# Shaping a nanobody against an RlpA-like barrel protein

The target is an RlpA-like protein double-psi beta-barrel domain-containing protein from Actinomycetes.

Target sequence: MACGSTSLWAGETTWFCCGSAWGPCGSAGGGACGTCNSSAHQAAWPNASQSCWNITRPDLCGENMARRGCGSVMNVKHQCSGATVCVTVSDCGPRTQSFCGESTCCNGACRTNRVIDLTPAAFSAIGNLSSGKLPVYIYE

Starting nanobody, numbered sequentially along the chain: QVQLVESGGGLVQAEGSLRLSCLVSGDIYNVAYMGWYRQAPGKQREFVARIFGDGGINYADSVRGRFTISKDNSKKTLYLQMGSLQPEDTAVYYCRLLSDGNYWGQGTQVTVSS

The predicted pose of the binder on its target:
């Protein structure tokens, strides 16, 4: 399926490694959707499946995160540079208990929500891993 | 300090139209989105429509096709054009701005009579 252009959300992305409880970041590992691959363009979405309930935040600054299940395709665009990456949902996340008011915007401080984690491969396609967080628009 | 002031609410007959306005005052930085929410008596506040910083728009299913959100940056005003109004649209309508802070207006009453 082609990477979409219909607006879904705006917020911050972070990056994560697909991995197991036993080790550091690997190229492949377990996730809430079965296998995920840190070298593939994949993402963790807060409401990806029923198993996300411990990290799913239905009240994200007054918003419920819609279900977008395993295998869902999203287009993630850096707000500042316009760089994009097409990702497939393969895990639950991010953990977002206090994310309202995080301050990553192109031109200074803003209150945004941390709303998606990208694999290192996907994150690197739109920004530098050392940045940790990027301001993004998300499309489907 | 940032303030949001809604106007344009009132009493209207079913199938009628209203246009809500939300005037934003104060210094605004880094807008993530602006939007409209509503709360009917005895119900939880619900999402109606939002417009993102890139111009993308998102509607609740219950209003898609009947309501139109827009903004005029020069007037610092967010609009909600409501058409084909039904009694179930009766609620207090709130404007929201998510930017350098999370701001809400005081609300404007919309009442749709049969």
């Amino acid at each position: 399926m082609a990477c979409g252009s219909t607006s879904l959300w705006a917020g911050e992305t972070t990056w994560f490694c697909c991995g197991s409880a036993w080790g550091p970041c690997g190229s492949a590992g377990g996730g809430a959707c079965g296998t995920c691959n840190s070298s593939a363009h994949q993402a963790a979405w807060p409401n990806a499946s029923q198993s996300c309930w411990n990290i799913t935040r239905p009240d994200l600054c007054g918003e419920n995160m819609a279900r977008r299940g395993c295998g869902s395709v999203m287009n993630v665009k850096h707000q500042c540079s316009g760089a994009t990456v097409c990702v497939t949902v393969s895990d639950c996340g991010p953990r977002t208990q206090s994310f309202c008011g995080e301050s990553t915007c192109c031109n200074g401080a803003c209150r945004t929500n941390r709303v998606i984690d990208l694999t290192p491969a996907a994150f690197s396609a739109i920004g530098n891993l050392s940045s940790g967080k990027l301001p993004v628009y998300i499309y489907e | 300090q940032v303030q949001l002031v809604e106007s344009g609410g009132g009493l209207v007959q079913a199938e009628g139209s209203l246009r809500l306005s939300c005037l934003v005052s104060g210094d605004i930085y880094n807008v993530a989105y602006m939007g409209w929410y509503r709360q009917a008596p005895g119900k939880q506040r619900e999402f109606v429509a939002r417009i993102f910083g890139d111009g993308g728009i998102n509607y609740a299913d219950s209003v898609r096709g009947r309501f139109t959100i827009s903004k005029d940056n020069s007037k610092k005003t967010l609009y909600l054009q409501m058409g084909s109004l039904q009694p179930e649209d009766t609620a207090v309508y709130y404007c929201r701005l998510l930017s350098d802070g999370n701001y809400w207006g005081q609300g404007t009453q919309v009442t749709v009579s049969s």

The structures here are computed, so every effect on binding is a prediction rather than a measurement.

## 1. F52Y+G56R

What happens when the nanobody's CDR2 loop gains a hydroxyl on Phe52 and an arginine in place of Gly56? Predicted affinity falls sharply. Phe52 originally lies against the target's Ser7, Trp9 and Ala10, and Gly56 just grazes Ser7. The mutant cannot be placed reliably on the target. Either addition might crowd this patch, but their effects cannot be separated. The starting nanobody remains the working design.

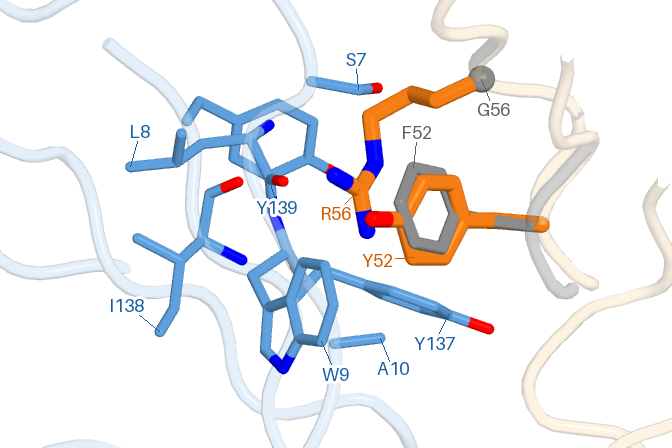
F52Y+G56R laid onto the earlier pose, with old side chains gray, new ones orange, and target residues including Ser7, Trp9 and Tyr137 blue. Here and below, any dashes link polar atoms that lie close in one sampled model; the text counts only contacts that most of the models share.

## 2. S99A+D100G

What if CDR3 gives up polar side chains, with Ser99 becoming alanine and Asp100 glycine? The result is a predicted gain, and both mutations enter the working design. Position 99 has no lasting contact before or after. Asp100 skims the target's Ala109 and Arg111, whereas Gly100 skims Cys110. Such faint contacts do not explain the gain, though losing a charge or freeing the backbone may contribute.

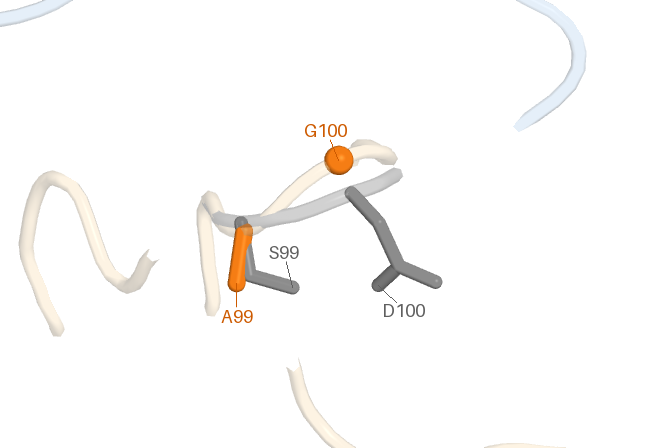
S99A+D100G, with the old binder laid onto the new pose and no target residue near enough to draw.

## 3. D54M

How does methionine fare in place of Asp54 in CDR2? It is expected to hurt badly and is dropped. Asp54 rests against the target's Tyr137, forms a backbone hydrogen bond with it, and also hydrogen-bonds to the target's Tyr139. With Met54, no dependable binding arrangement emerges. Methionine is long and a poor hydrogen-bond acceptor, so it probably cannot reproduce that polar fit.

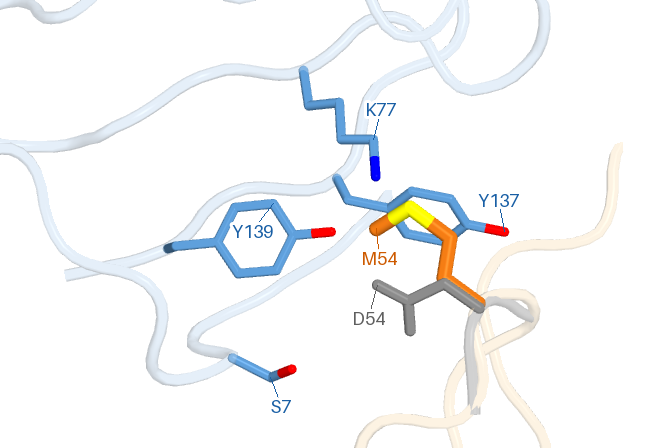
D54M laid onto the earlier pose, with target Ser7, Lys77, Tyr137 and Tyr139.

## 4. A32E+D54W

What about glutamate for Ala32 in CDR1, together with tryptophan for Asp54? The pair brings a large predicted loss, so the working design stands. Ala32 sits at the edge of contact with the target's Ala10, Gln79 and Tyr137, while Asp54 bonds to the target's tyrosines. The mutant's position is too uncertain to assign contacts. Burying a charge at 32, removing the carboxylate at 54, or both could be responsible.

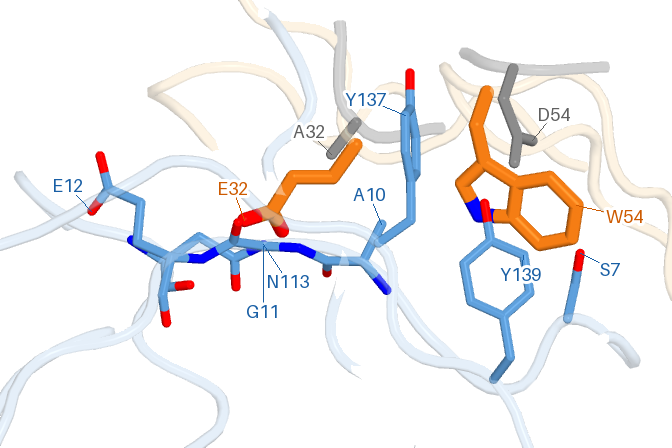
A32E+D54W overlaid on the earlier pose, with target residues including Ala10, Glu12, Tyr137 and Tyr139.

## 5. Y33N+F52Y

Suppose Tyr33 in CDR1 shrinks to asparagine while Phe52 becomes tyrosine: which way does the prediction move? Predicted affinity falls steeply, and neither mutation is kept. Tyr33, which hydrogen-bonds to the target's Glu63 in the starting model, only brushes the target's Trp9 in the working design. Phe52 lies against that same tryptophan. The mutant has no convincing placement. Both mutants containing F52Y fare poorly, which casts suspicion on the hydroxyl without isolating it.

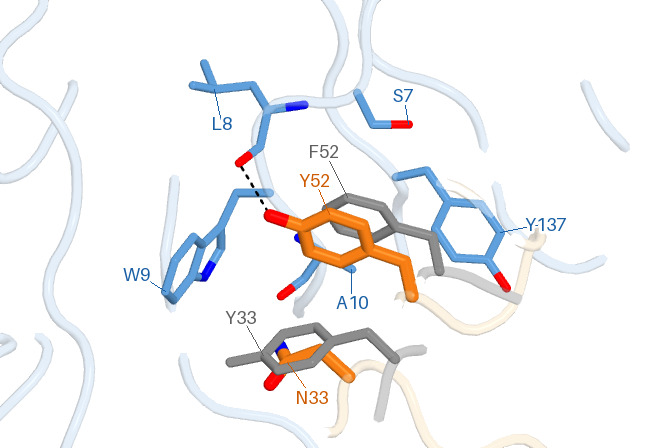
Y33N+F52Y beside target Ser7, Leu8, Trp9, Ala10 and Tyr137.

## 6. F52I

How does isoleucine compare with the nanobody's Phe52? On its own, this mutation causes a large predicted loss and is set aside. Phenylalanine covers the target's Ser7, Trp9 and Ala10, whereas the isoleucine mutant finds no well-defined seat. Both side chains are hydrophobic, so shape is the likely issue: a shorter, branched group may not replace a flat ring along this stretch.

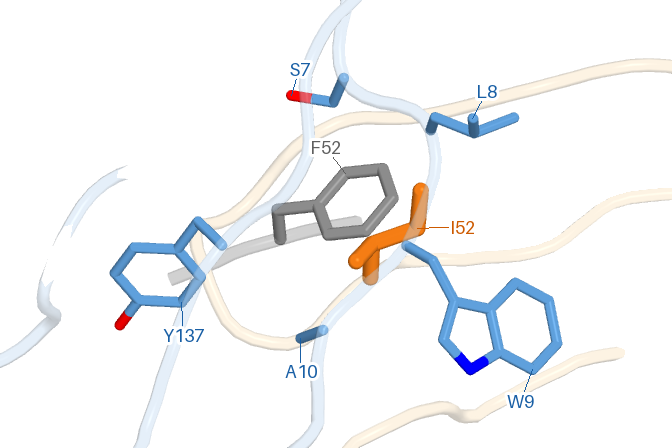
F52I with target Ser7, Leu8, Trp9, Ala10 and Tyr137.

## 7. Y33L+D54W

What comes of pairing leucine at nanobody position 33 with tryptophan at 54? The combination is expected to hurt greatly, and the working design is unchanged. It replaces both Tyr33, in light contact with the target's Trp9, and Asp54, bonded to the target's Tyr137 and Tyr139. No trustworthy complex results. Since replacing Asp54 alone can be just as costly, this says little about leucine.

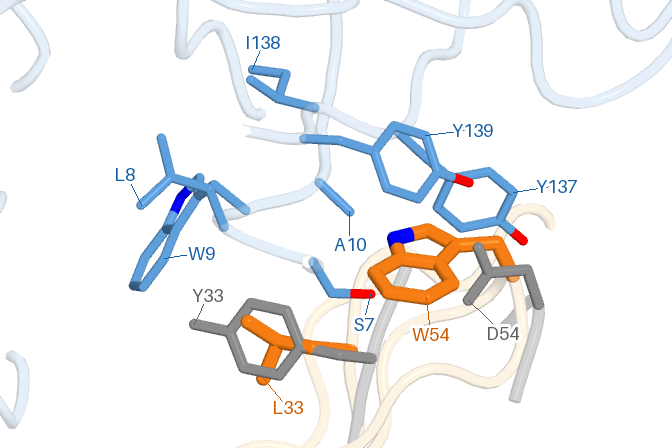
Y33L+D54W laid onto the earlier pose, with target residues including Trp9, Tyr137 and Tyr139.

## 8. D54Y

Does a tyrosine at nanobody position 54 suit the target's nearby tyrosines? Predicted affinity falls a long way, so Asp54 stays. Its hydrogen bonds to the target's Tyr137 and Tyr139 give way to a model too uncertain to interpret. Tyrosine can hydrogen-bond too, but its hydroxyl lies much farther from the backbone. Together with methionine and tryptophan, it suggests that the site favors aspartate's short reach, its charge, or both.

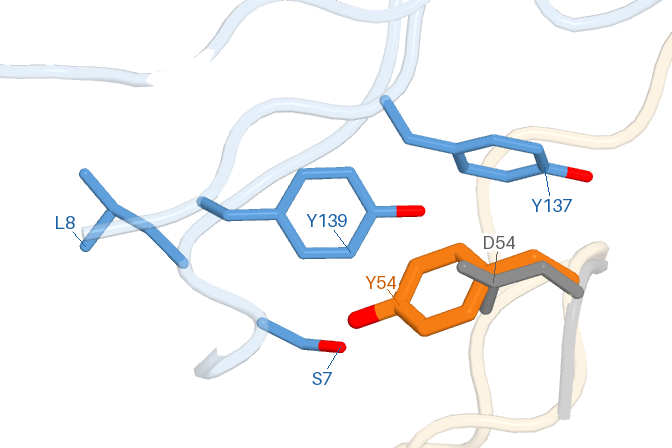
D54Y overlaid on the earlier pose, with target Ser7, Leu8, Tyr137 and Tyr139.

## 9. F52N+G53I

What if hydrophobic bulk moves along CDR2, with asparagine at 52 and isoleucine at 53? A large predicted loss follows, and the pair is discarded. In the working design, Phe52 covers the target's Trp9 patch and Gly53 just reaches the target's Tyr137. The mutant cannot be positioned with confidence. Losing the ring could suffice, as F52I suggests, although replacing glycine may also strain the loop.

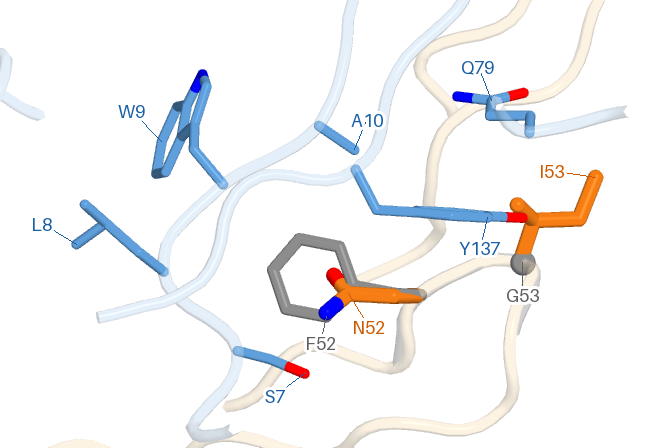
F52N+G53I laid onto the earlier pose, with target residues including Trp9, Gln79 and Tyr137.

## 10. Y33F

What does removing only the hydroxyl of the nanobody's Tyr33 do? Predicted affinity rises, and Y33F joins the working design. Where tyrosine merely brushes the target's Trp9, phenylalanine settles against it. The nanobody also shifts on the target, bringing its Phe52 against the target's Leu8. A plausible reading is that a ring with no hydroxyl to accommodate fits more closely into this nonpolar patch.

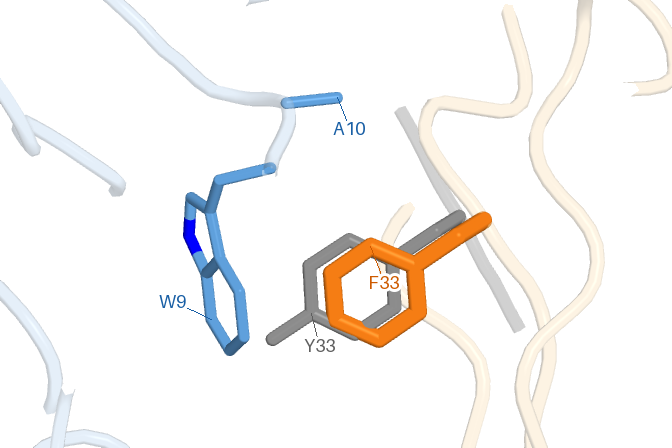
Y33F beside target Trp9 and Ala10.

## 11. F33I

Does it matter whether nanobody position 33 holds phenylalanine or isoleucine? Predicted affinity is about the same, and Phe33 is retained. Ile33 keeps the contact with the target's Trp9 and adds Ala10. Elsewhere, the nanobody's Ala32 loses its contact with Ala10, and its Arg96 loses a hydrogen bond to the backbone of the target's Cys61. These changes may cancel, and position 33 appears not to require a ring.

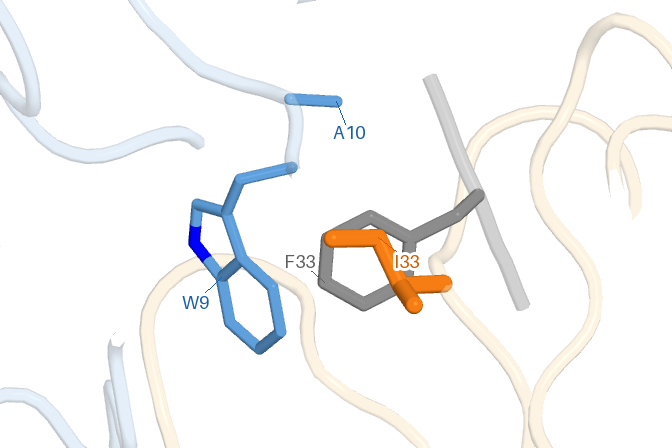
F33I beside target Trp9 and Ala10.

## 12. F33L+N58L

How do leucines fare in place of both Phe33 and CDR2's Asn58? They are expected to hurt severely and are not adopted. Phe33 leans on the target's Trp9, and Asn58 hydrogen-bonds to the backbone of the target's Ser7. The mutant yields no reliable complex. A leucine side chain cannot make that bond, which makes N58L a suspect, but tolerance of isoleucine at 33 does not guarantee tolerance of leucine.

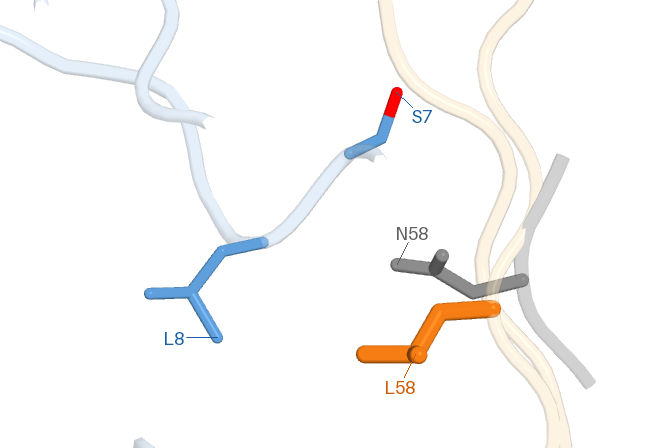
N58L with target Ser7 and Leu8.

## 13. G100H

What does histidine offer in place of Gly100 in CDR3? It gives a predicted loss, so glycine stays. Gly100 lightly meets the target's Cys110 and Asn113, while His100 finds no consistent partner. The nanobody's Tyr37 moves its packing from the target's Glu63 to Gly62, and its Phe52 loses the target's Leu8. The added side chain seems to disturb the wider fit without contributing a contact.

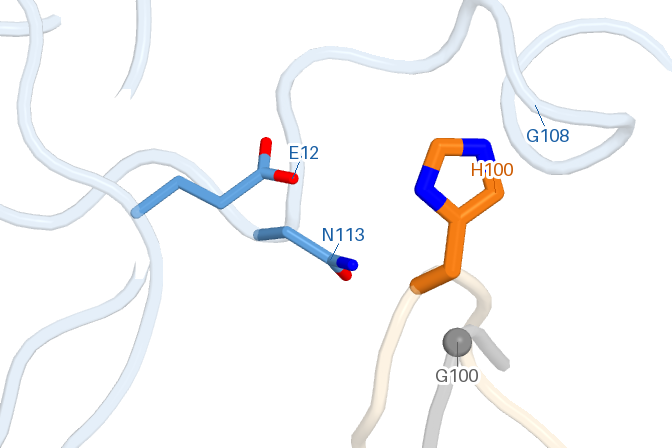
G100H with target Glu12, Gly108 and Asn113.

## 14. A32F

What happens when Ala32 in CDR1 grows into phenylalanine? This is expected to help, and A32F is carried into the working design. Alanine rests only on the target's Ala10, whereas the ring also reaches Gly11, Glu12, Gln79, Asn113 and Pro135. The nanobody's Val31 gains a backbone hydrogen bond to the target's Gln79, and its Trp104 meets the target's Gly62. The ring probably fills a hollow that a methyl group leaves empty.

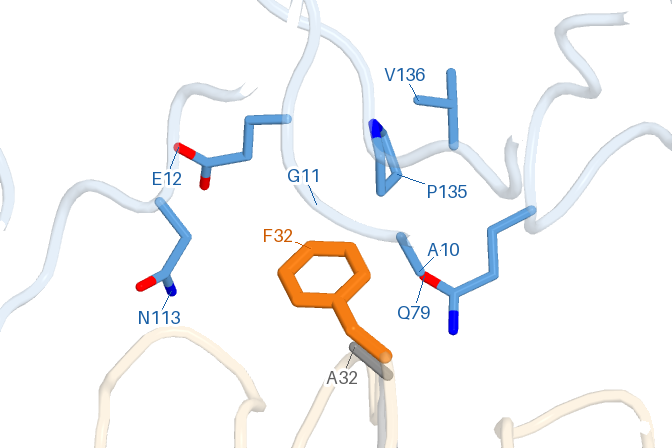
A32F among target Ala10, Gly11, Glu12, Gln79, Asn113, Pro135 and Val136.

## 15. G101R

How does CDR3 respond to arginine in place of Gly101? Predicted affinity hardly moves, and the working design keeps glycine. Gly101 shares a backbone-to-backbone hydrogen bond with the target's Cys110, while Arg101 only skims Cys110 and Asn113. The nanobody's Trp104 loses the target's Gly62, but its Gly100 gains a backbone hydrogen bond to the target's Asn113, which may compensate.

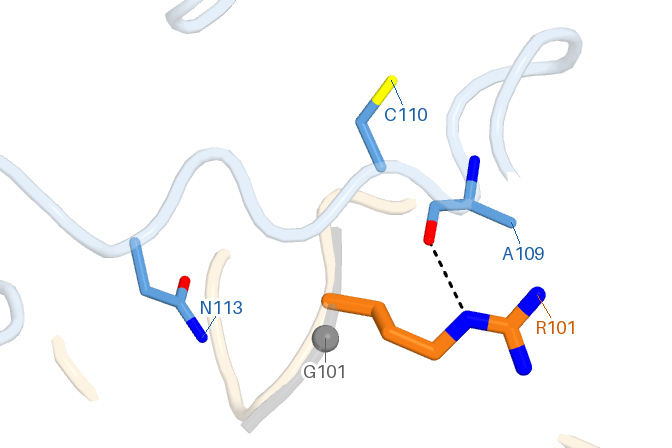
G101R with target Ala109, Cys110 and Asn113.

## 16. G100D

What if nanobody position 100 returns to its original aspartate? Predicted affinity falls sharply, and Gly100 remains. Glycine makes glancing contact with the target's Cys110, Arg111 and Asn113, while the aspartate mutant has no credible placement. With histidine also unfavorable, glycine's small size or backbone freedom probably matters. That hints that D100G contributes to the gain from S99A+D100G, though the surrounding design has since changed.

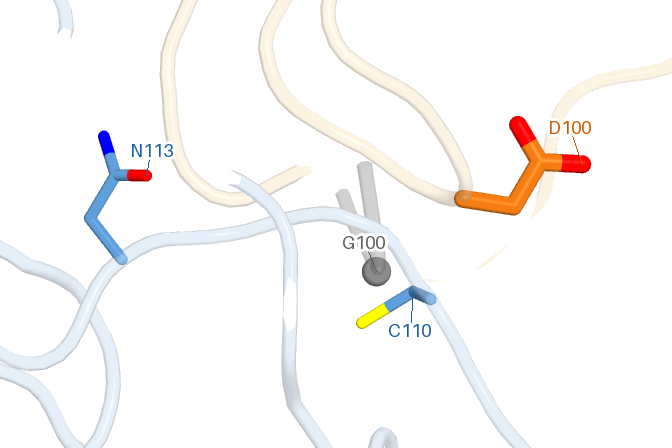
G100D with target Cys110 and Asn113.

## What the target wants from a binder

The best design overall carries A32F+Y33F+S99A+D100G. It shows a large predicted gain over the start, and its interface is modeled with moderate confidence.

Final sequence: QVQLVESGGGLVQAEGSLRLSCLVSGDIYNVFFMGWYRQAPGKQREFVARIFGDGGINYADSVRGRFTISKDNSKKTLYLQMGSLQPEDTAVYYCRLLAGGNYWGQGTQVTVSS

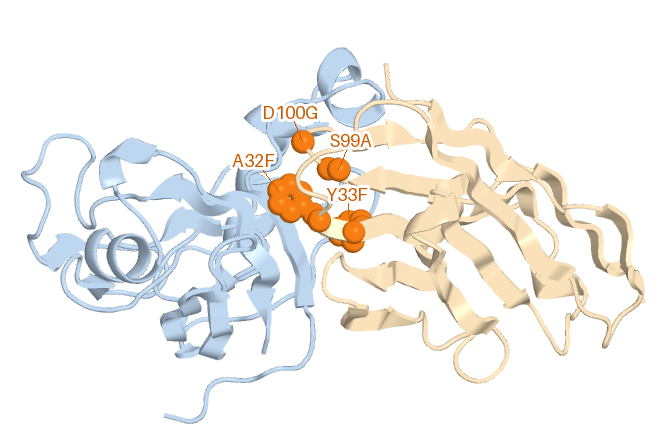
The whole final complex, with the target pale blue, the nanobody pale orange, and side chains that differ from the start as orange spheres.

The predictions favor hydrophobic cover around the target's Trp9 and Ala10. On the nanobody, that means phenylalanine at 32 to reach toward the target's Gln79 and Pro135, phenylalanine or isoleucine at 33, and phenylalanine at 52.

They also favor short polar side chains in CDR2: Asp54 for the target's Tyr137 and Tyr139, and probably Asn58 for the backbone of its Ser7. The target's Glu63 takes salt bridges from the nanobody's Arg50 and Arg96, a hydrogen bond from Tyr37 and packing from Phe47, although no mutant tests these positions. In CDR3, glycine is preferred at 100, while Leu98, the Gly101 backbone and Tyr103 meet the target's Asn113, Cys110 and Ala109, respectively.

The models argue against bulky replacements for Asp54, giving up the ring at 52, and histidine or aspartate at 100. Added bulk is favored where the target appears to leave room for it, as it does opposite position 32.